The starting design was a 79-residue helical minibinder modelled against peptide deformylase from Jeotgalibacillus, the enzyme that removes the formyl group from newly made proteins.

Target: MNKFEIVKHPDEKLEQPCTKVTVFDQKLHNTLDQLFDLMMEHDGIGIAAPQAGITERIAIVYLDDETGIIEMMNPEIRLISGEETDVEGCLSFPGIFGEVPRTDLIELTAQDRNGKTFVMQADGYLSRAIQHEADHLDGVLFTSKVTRFIKEEELEALEEETT

Starting design: MSQAARLEEMARRGGMPPEDLEELRRLLAAVERRAALSAEERRAVWERLRALRRKNPRILPASVFRLHHENFSPRPLPF

Predicted complex (target, then binder):
Amino acid sequence: MNKFEIVKHPDEKLEQPCTKVTVFDQKLHNTLDQLFDLMMEHDGIGIAAPQAGITERIAIVYLDDETGIIEMMNPEIRLISGEETDVEGCLSFPGIFGEVPRTDLIELTAQDRNGKTFVMQADGYLSRAIQHEADHLDGVLFTSKVTRFIKEEELEALEEETT
Amino acid sequence: MSQAARLEEMARRGGMPPEDLEELRRLLAAVERRAALSAEERRAVWERLRALRRKNPRILPASVFRLHHENFSPRPLPF
Repeated sequence: MNKFEIVKHPDEKLEQPCTKVTVFDQKLHNTLDQLFDLMMEHDGIGIAAPQAGITERIAIVYLDDETGIIEMMNPEIRLISGEETDVEGCLSFPGIFGEVPRTDLIELTAQDRNGKTFVMQADGYLSRAIQHEADHLDGVLFTSKVTRFIKEEELEALEEETT
Repeated sequence: MSQAARLEEMARRGGMPPEDLEELRRLLAAVERRAALSAEERRAVWERLRALRRKNPRILPASVFRLHHENFSPRPLPF
């Protein structure tokens, strides 16, 4: 059983800027495993440590099989080009969705669980997920970037349409 | 190789139990034919995919819900 629970808005931990990870040890590895399990329990695409009450720069994204699980300690994002607007939700804001503009192509620099620096480019939905989680680590919530909130009846109408 | 085929192969390589893998194949085939499904049928397929992902948490990525670059789930997935 996962000991972490999702921190829900309006908890102040969600808006607290996180501290840099400097020790890459078994405690960090256990935290990452628990964060991953919590994310999966709630059908999430990603999770940031403050959503589990941990105010360190730790985040995970798991979108597709091509890139696999991306564990990001101390992520830094360089915005390269393009902009896309799409719908976002958040584990800490159950039932709330909104349209958010994000940069399409980014460069992510981060450390893995062993402290090794890695660099990757991301675009599309993966870039969106990475930016969403990285914002959490700066205390920035997606609701501050929403241009249009999606009403429940609109979601119900979408469920009735074919895709 | 299609997105569905990649997901199925990944699930097989990840050691998904044969019964679950057969159900995954059936569900992905239904997603391919989603235009022929009623809204109720699409929701049922989505619920079964959720159950498979929860049963196999380190095997199936969130992209099982975004085949063909669209959300198949009835609601956007949380980030």

Arginines on the binder's third helix faced the target's Asp43 and acidic C-terminal stretch. The following loop ran past target Phe36, Met40 and Tyr62 through Asp65, ending with binder Pro78 and Phe79 against target Ile45, Cys90 and neighboring residues. All structures and binding changes described here were predicted computationally, and none was confirmed by measurement.

## Round 1

Binder arginine 42 was changed to asparagine and isoleucine 59 to valine. Arg42, in the third helix, had hydrogen-bonded to the target's Glu161 backbone and rested on Thr162, while Ile59 grazed target Tyr62. When both changes were introduced, predicted binding weakened. No reliable pose emerged. Asparagine may have been too short to reach the target's tail, although the valine could also have contributed.

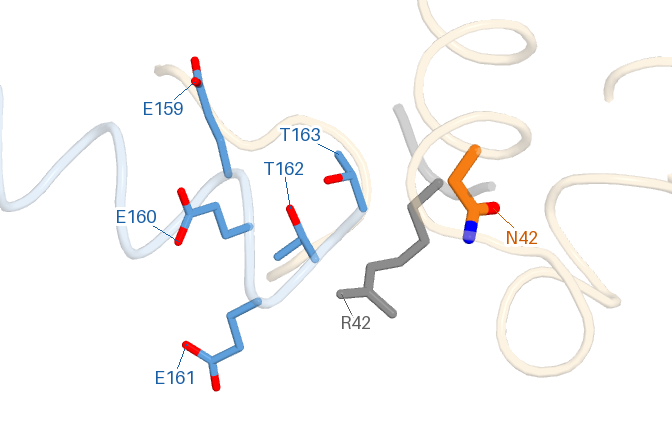
Arginine 42 to asparagine near target Glu159 through Thr163, with the old side chain gray, the new one orange and target residues blue. These views use one predicted model apiece and draw its polar contacts as dashes; some don't hold up in repeat predictions, and the text doesn't count them.

## Round 2

Binder leucine 7, in the first helix and without steady target contact, was changed to threonine. For this variant, predicted association was on par with the starting design. Thr7 also made no steady contact, which probably explained the tolerance, and the change was not kept.

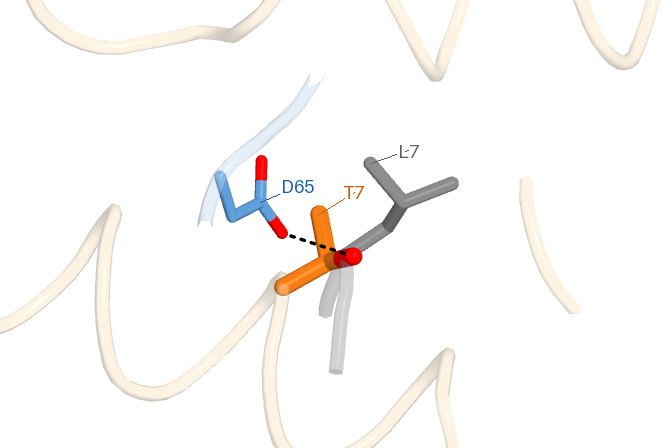
Leucine 7 to threonine, with target Asp65.

## Round 3

Binder alanine 35 was changed to valine and arginine 58 to leucine. Ala35, in the second helix, had brushed target Thr162, and Arg58, in the loop, had lain against target Phe36. Where these changes were made, predicted affinity slipped. The variant could not be placed confidently. Leucine may have lacked arginine's reach and polar tip, but its effect was not separated from valine's.

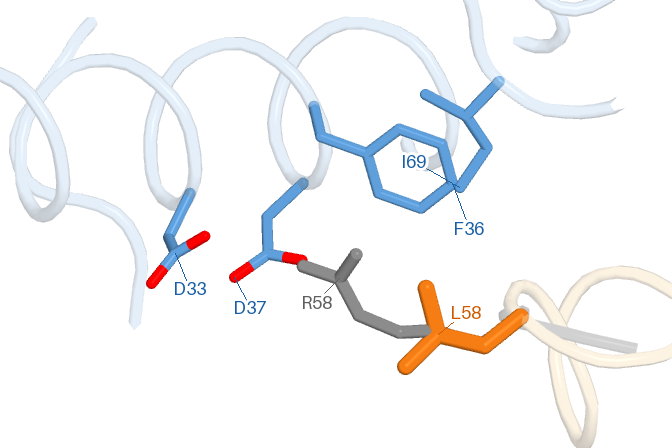
Arginine 58 to leucine, overlaid on the earlier pose near target Asp33, Phe36 and Ile69.

## Round 4

Binder proline 57 was changed to glutamate and asparagine 71 to serine. Within the loop, Pro57 had rested on target Met40, whereas Asn71 had no lasting contact. The model suggested that the pair hindered recognition of the target. No dependable pose was found. Glutamate may have loosened the loop and brought negative charge to an already acidic surface.

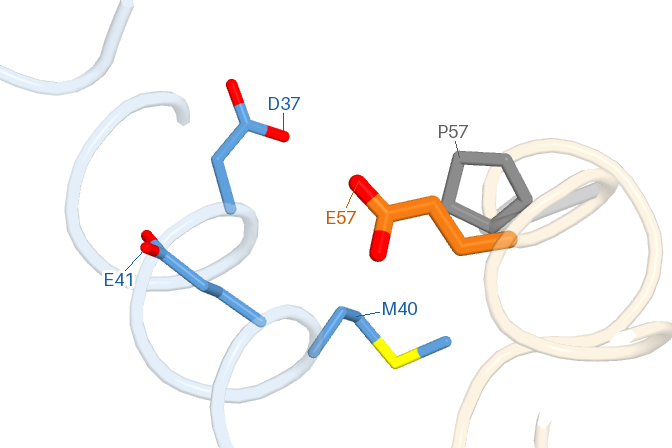
Proline 57 to glutamate, overlaid on the earlier pose near target Asp37, Met40 and Glu41.

## Round 5

Binder arginine 53 was changed to isoleucine and arginine 58 to tryptophan. Arg53, in the third helix, had touched target Met40 and hydrogen-bonded to the Gly44 backbone, while Arg58 lay on target Phe36. The predicted effect on binding was unfavorable. The pose became uncertain. Isoleucine could not supply that side-chain hydrogen bond, and both changes removed positive charge, so either could have been responsible.

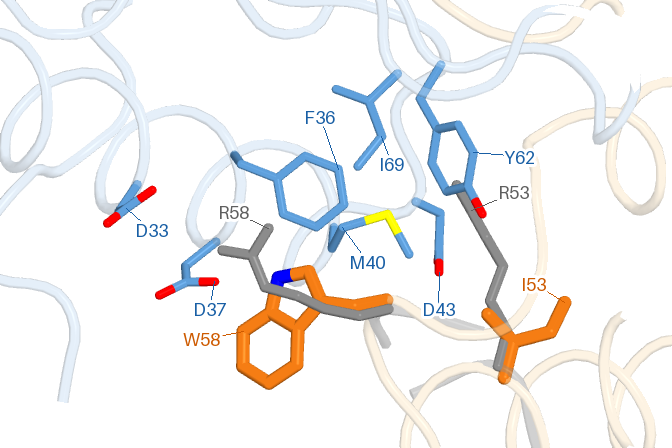
Arginine 53 to isoleucine and arginine 58 to tryptophan, overlaid on the earlier pose near target Phe36, Met40 and Asp43.

## Round 6

The binder's last residue, phenylalanine 79, was changed to proline. It had nestled among target Ile45, Glu88, Tyr125, Arg128, Ala129 and His132, with a backbone hydrogen bond to Gly89. For this change, the computed verdict was strongly unfavorable. No convincing pose remained. Proline probably could not fill the space left by the aromatic ring, and it lacks a backbone amide hydrogen to donate.

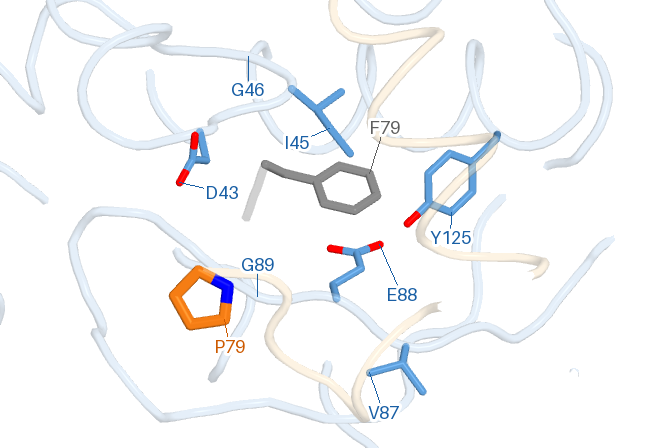
Phenylalanine 79 to proline, overlaid on the earlier pose near target Ile45, Gly89 and Tyr125.

## Round 7

Binder methionine 10 was changed to glutamate and histidine 68 to lysine. Met10, in the first helix, had touched target Asp65, while His68, in the loop, made no steady contact. When the pair was introduced, predicted binding improved, and this variant became the working design.

Glu10 still touched Asp65 despite their like charges, and Lys68 found no steady partner. Elsewhere, binder Arg6 gained a salt bridge to target Glu66, and binder Arg54 and Arg58 gained hydrogen bonds involving backbone at target Glu41 and Tyr62, respectively. Binder Ala39 and Pro76 lost some packing. The gain may have been indirect and could not be assigned to either change.

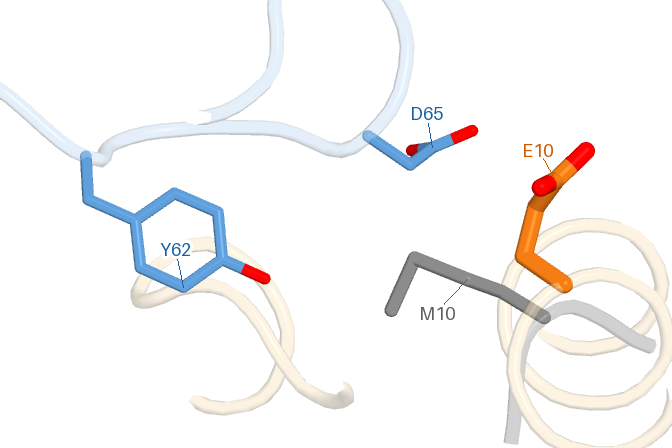
Methionine 10 to glutamate, with target Tyr62 and Asp65.

## Round 8

Binder leucine 77 was changed to isoleucine and proline 78 to glutamate. Leu77 had rested on target Ile45. Pro78 had fitted against target Asp43, Gly44, Cys90 and Leu91, sharing a backbone hydrogen bond with Ile45. For this variant, predicted association was strongly disfavored relative to the working design. It had no trustworthy pose. Glutamate plausibly clashed in charge with Asp43, although isoleucine may also have disturbed the fit.

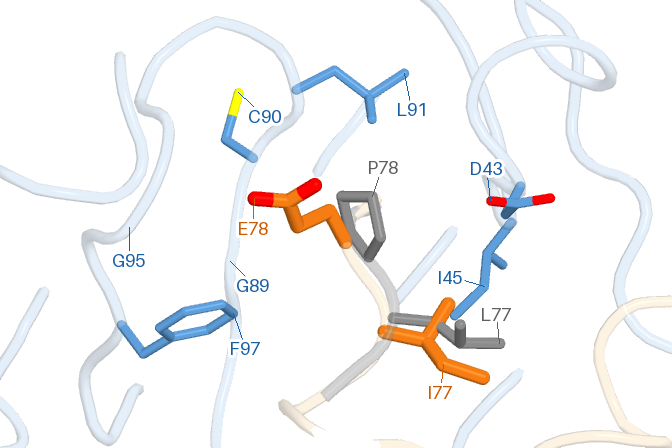
Leucine 77 to isoleucine and proline 78 to glutamate, with target Asp43, Ile45, Cys90 and Leu91.

## Round 9

Binder glutamate 10 was changed to lysine and arginine 58 to phenylalanine. Glu10 had touched target Asp65. In the working design, Arg58 formed a salt bridge with target Asp33, contacted Phe36 and Ile69, and had a backbone hydrogen bond with Tyr62, though it lay near the like-charged Arg113. Where both changes were made, predicted affinity fell sharply. No pose was well supported. Lysine should have suited Asp65 electrostatically, so losing Arg58 seemed the likelier cause.

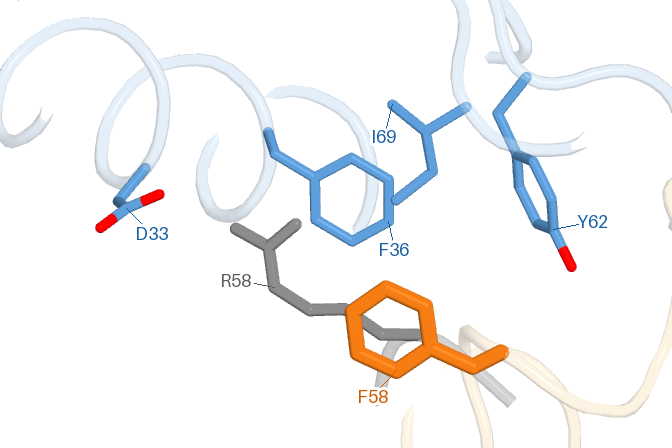
Arginine 58 to phenylalanine, with target Asp33, Phe36, Tyr62 and Ile69.

## Round 10

Binder arginine 43 was changed to lysine and proline 61 to alanine. Arg43, in the third helix, had formed a salt bridge with target Glu159, and Pro61 had lain against target Tyr62, Asp64 and Asp65. The model suggested that the pair greatly hindered recognition. Placement became unreliable. Because lysine preserved the charge, losing proline's rigidity and packing was a plausible but unisolated cause.

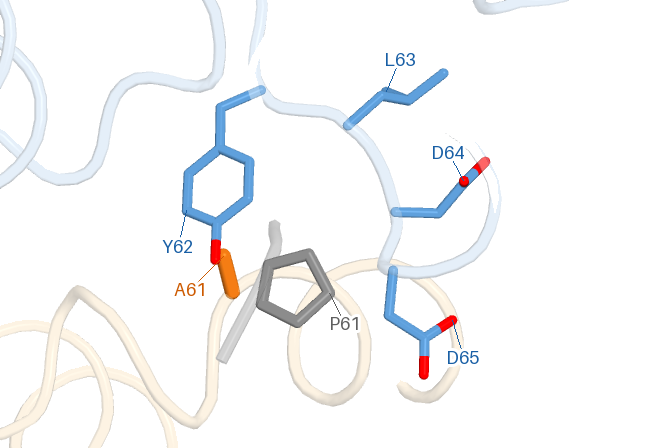
Proline 61 to alanine, with target Tyr62 through Asp65.

## Round 11

Binder arginine 58 was changed to lysine and proline 74 to glycine. Arg58 had contacted target Asp33, Phe36, Tyr62 and Ile69, while Pro74 rested on target Glu159. The predicted effect was strongly unfavorable. No confident arrangement was obtained. Lysine may have been a poor substitute for arginine's flat guanidinium group, or glycine may have made the loop too flexible.

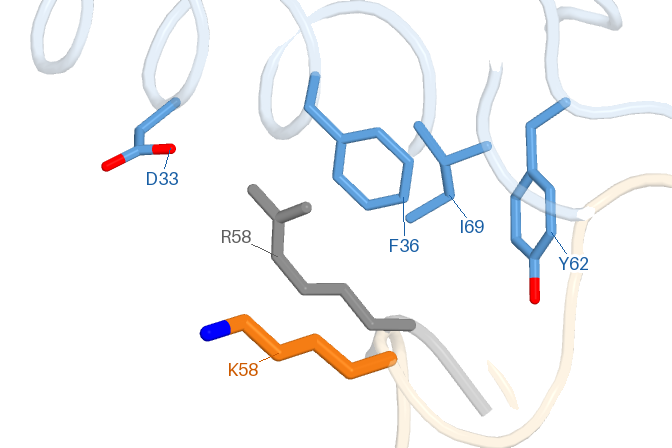
Arginine 58 to lysine, overlaid on the earlier pose near target Asp33, Phe36, Tyr62 and Ile69.

## Round 12

Binder leucine 7 was changed to phenylalanine and isoleucine 59 to asparagine. Leu7 had by now come to rest on target Asp65, and Ile59 grazed target Tyr62. For this pair, the computed verdict was favorable, and both changes were carried forward.

The new residues only brushed those same partners. Binder Ala39 and Arg43 engaged target Glu160, and binder Arg53 hydrogen-bonded to the target's Gly44 backbone. The repulsion between binder Glu10 and target Asp65 disappeared, as did binder Arg6's salt bridges. A shift in seating that favored the third helix may have accounted for the gain.

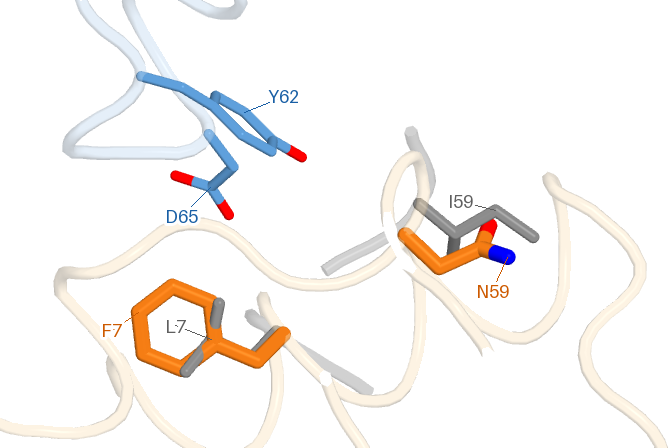
Leucine 7 to phenylalanine and isoleucine 59 to asparagine, with target Tyr62 and Asp65.

## Round 13

Binder arginine 50, in the third helix, was changed to lysine. It had both packed against target Asp43 and formed a salt bridge with it. When lysine was introduced, predicted binding improved, and it joined the working design. Lys50 kept the packing but lost the salt bridge, so the contacts did not explain the improvement.

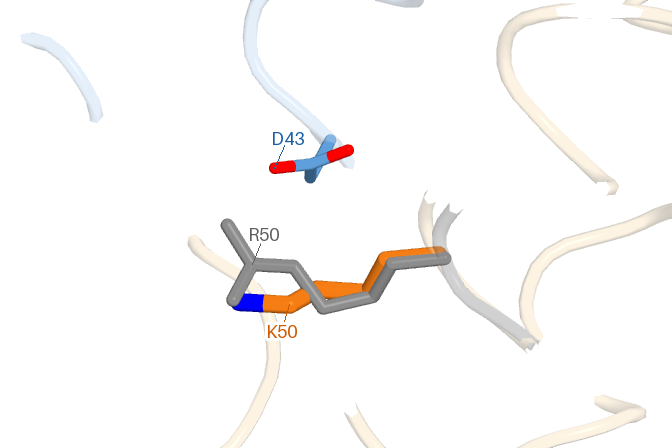
Arginine 50 to lysine, with target Asp43.

## Round 14

Binder asparagine 59 was changed to leucine and arginine 66 to methionine. These loop residues had grazed target Tyr62 and rested on target Tyr125, respectively. Predicted association was on par with the working design, which was retained. Both contacts persisted, suggesting that a long side chain could serve at position 66 without a charge.

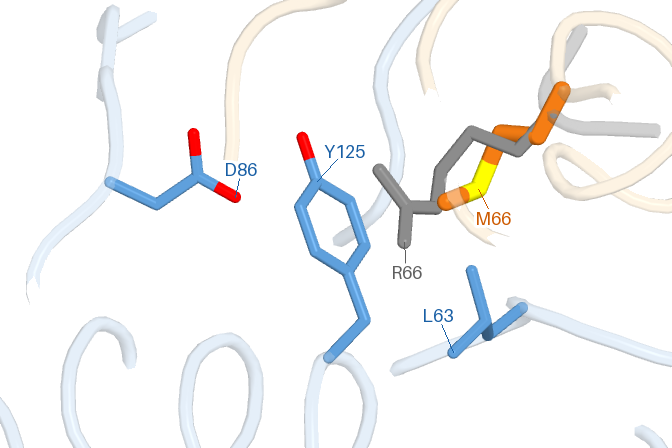
Arginine 66 to methionine, with target Leu63, Asp86 and Tyr125.

## Round 15

Binder alanine 35 and phenylalanine 79 were each changed to glutamine. Ala35 had brushed target Thr163, while Phe79 occupied its pocket beside target Ile45, Tyr125 and His132. Where these changes were made, predicted affinity dropped steeply. The model gave no reliable pose. Together with round 6, this pointed to loss of the aromatic ring, although Gln35 may have contributed.

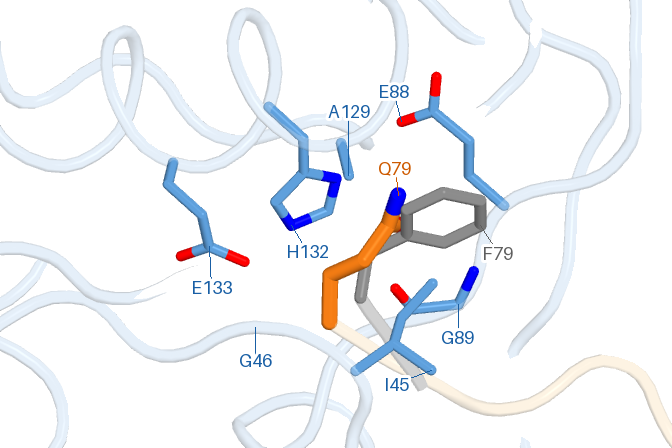
Phenylalanine 79 to glutamine, with target Ile45, Glu88, Gly89 and His132.

## Round 16

Binder leucine 77, which lay against target Asp43 and Ile45, was changed to isoleucine alone. The model suggested that this greatly hindered recognition. Ile77 kept only the Ile45 contact. Binder Arg54 lost its packing on target Glu41 and Asp43, and binder Pro74 left target Leu158, although binder Arg42 gained target Thr162. Branching nearer the backbone probably shifted the tail, so round 8's loss could not be blamed on glutamate alone.

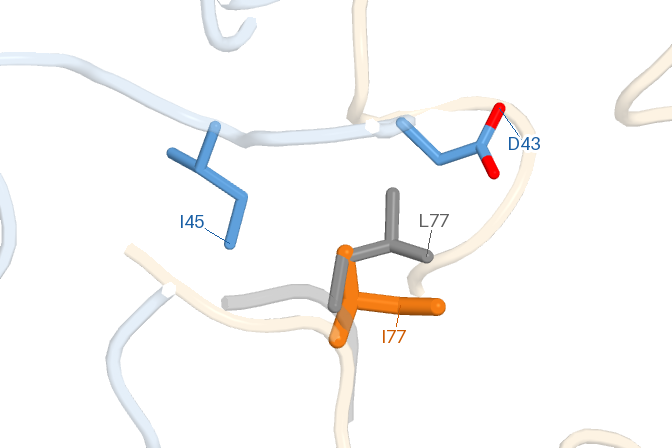
Leucine 77 to isoleucine, with target Asp43 and Ile45.

## Final design and target preferences

The best design came from round 13 and carried Phe7, Glu10, Lys50, Asn59 and Lys68. It had a confidently modelled interface and was predicted to bind far better than the starting design.

Final design: MSQAARFEEEARRGGMPPEDLEELRRLLAAVERRAALSAEERRAVWERLKALRRKNPRNLPASVFRLKHENFSPRPLPF

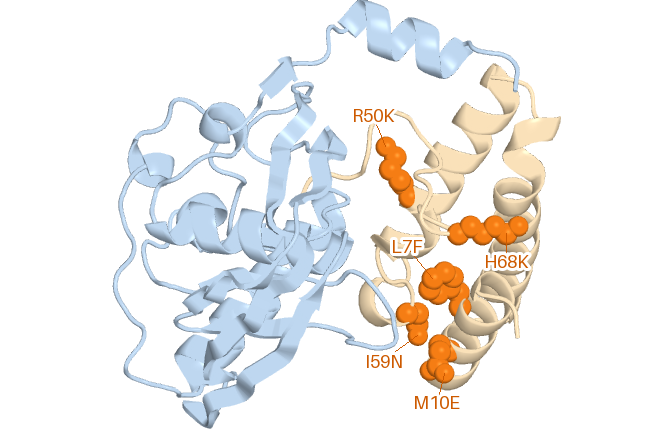
The final complex, with the target pale blue, the binder pale orange and side chains differing from the start as orange spheres.

The predictions favored a closely fitted binder tail, with aromatic Phe79 beside target Tyr125 and His132, leucine rather than isoleucine at 77, and Pro78 against target Cys90 and Leu91. Backbone hydrogen bonds joined this tail to target Ile45 and Gly89, and binder Ala62 and Ser63 to target Leu63.

The target's acidic surface appeared to suit long, basic side chains at binder positions 42, 43, 53, 54 and 75, with lysine preferred at 50. The predictions also favored keeping binder Arg58 against target Phe36 and the loop prolines at 57, 61, 74 and 78, although each was replaced only alongside another change. Binder positions 7, 59 and 66 allowed more variety. Overall, the predictions argued against reshaping the tail, replacing loop prolines, or trading interface arginines at 53 and 58 for hydrophobic residues.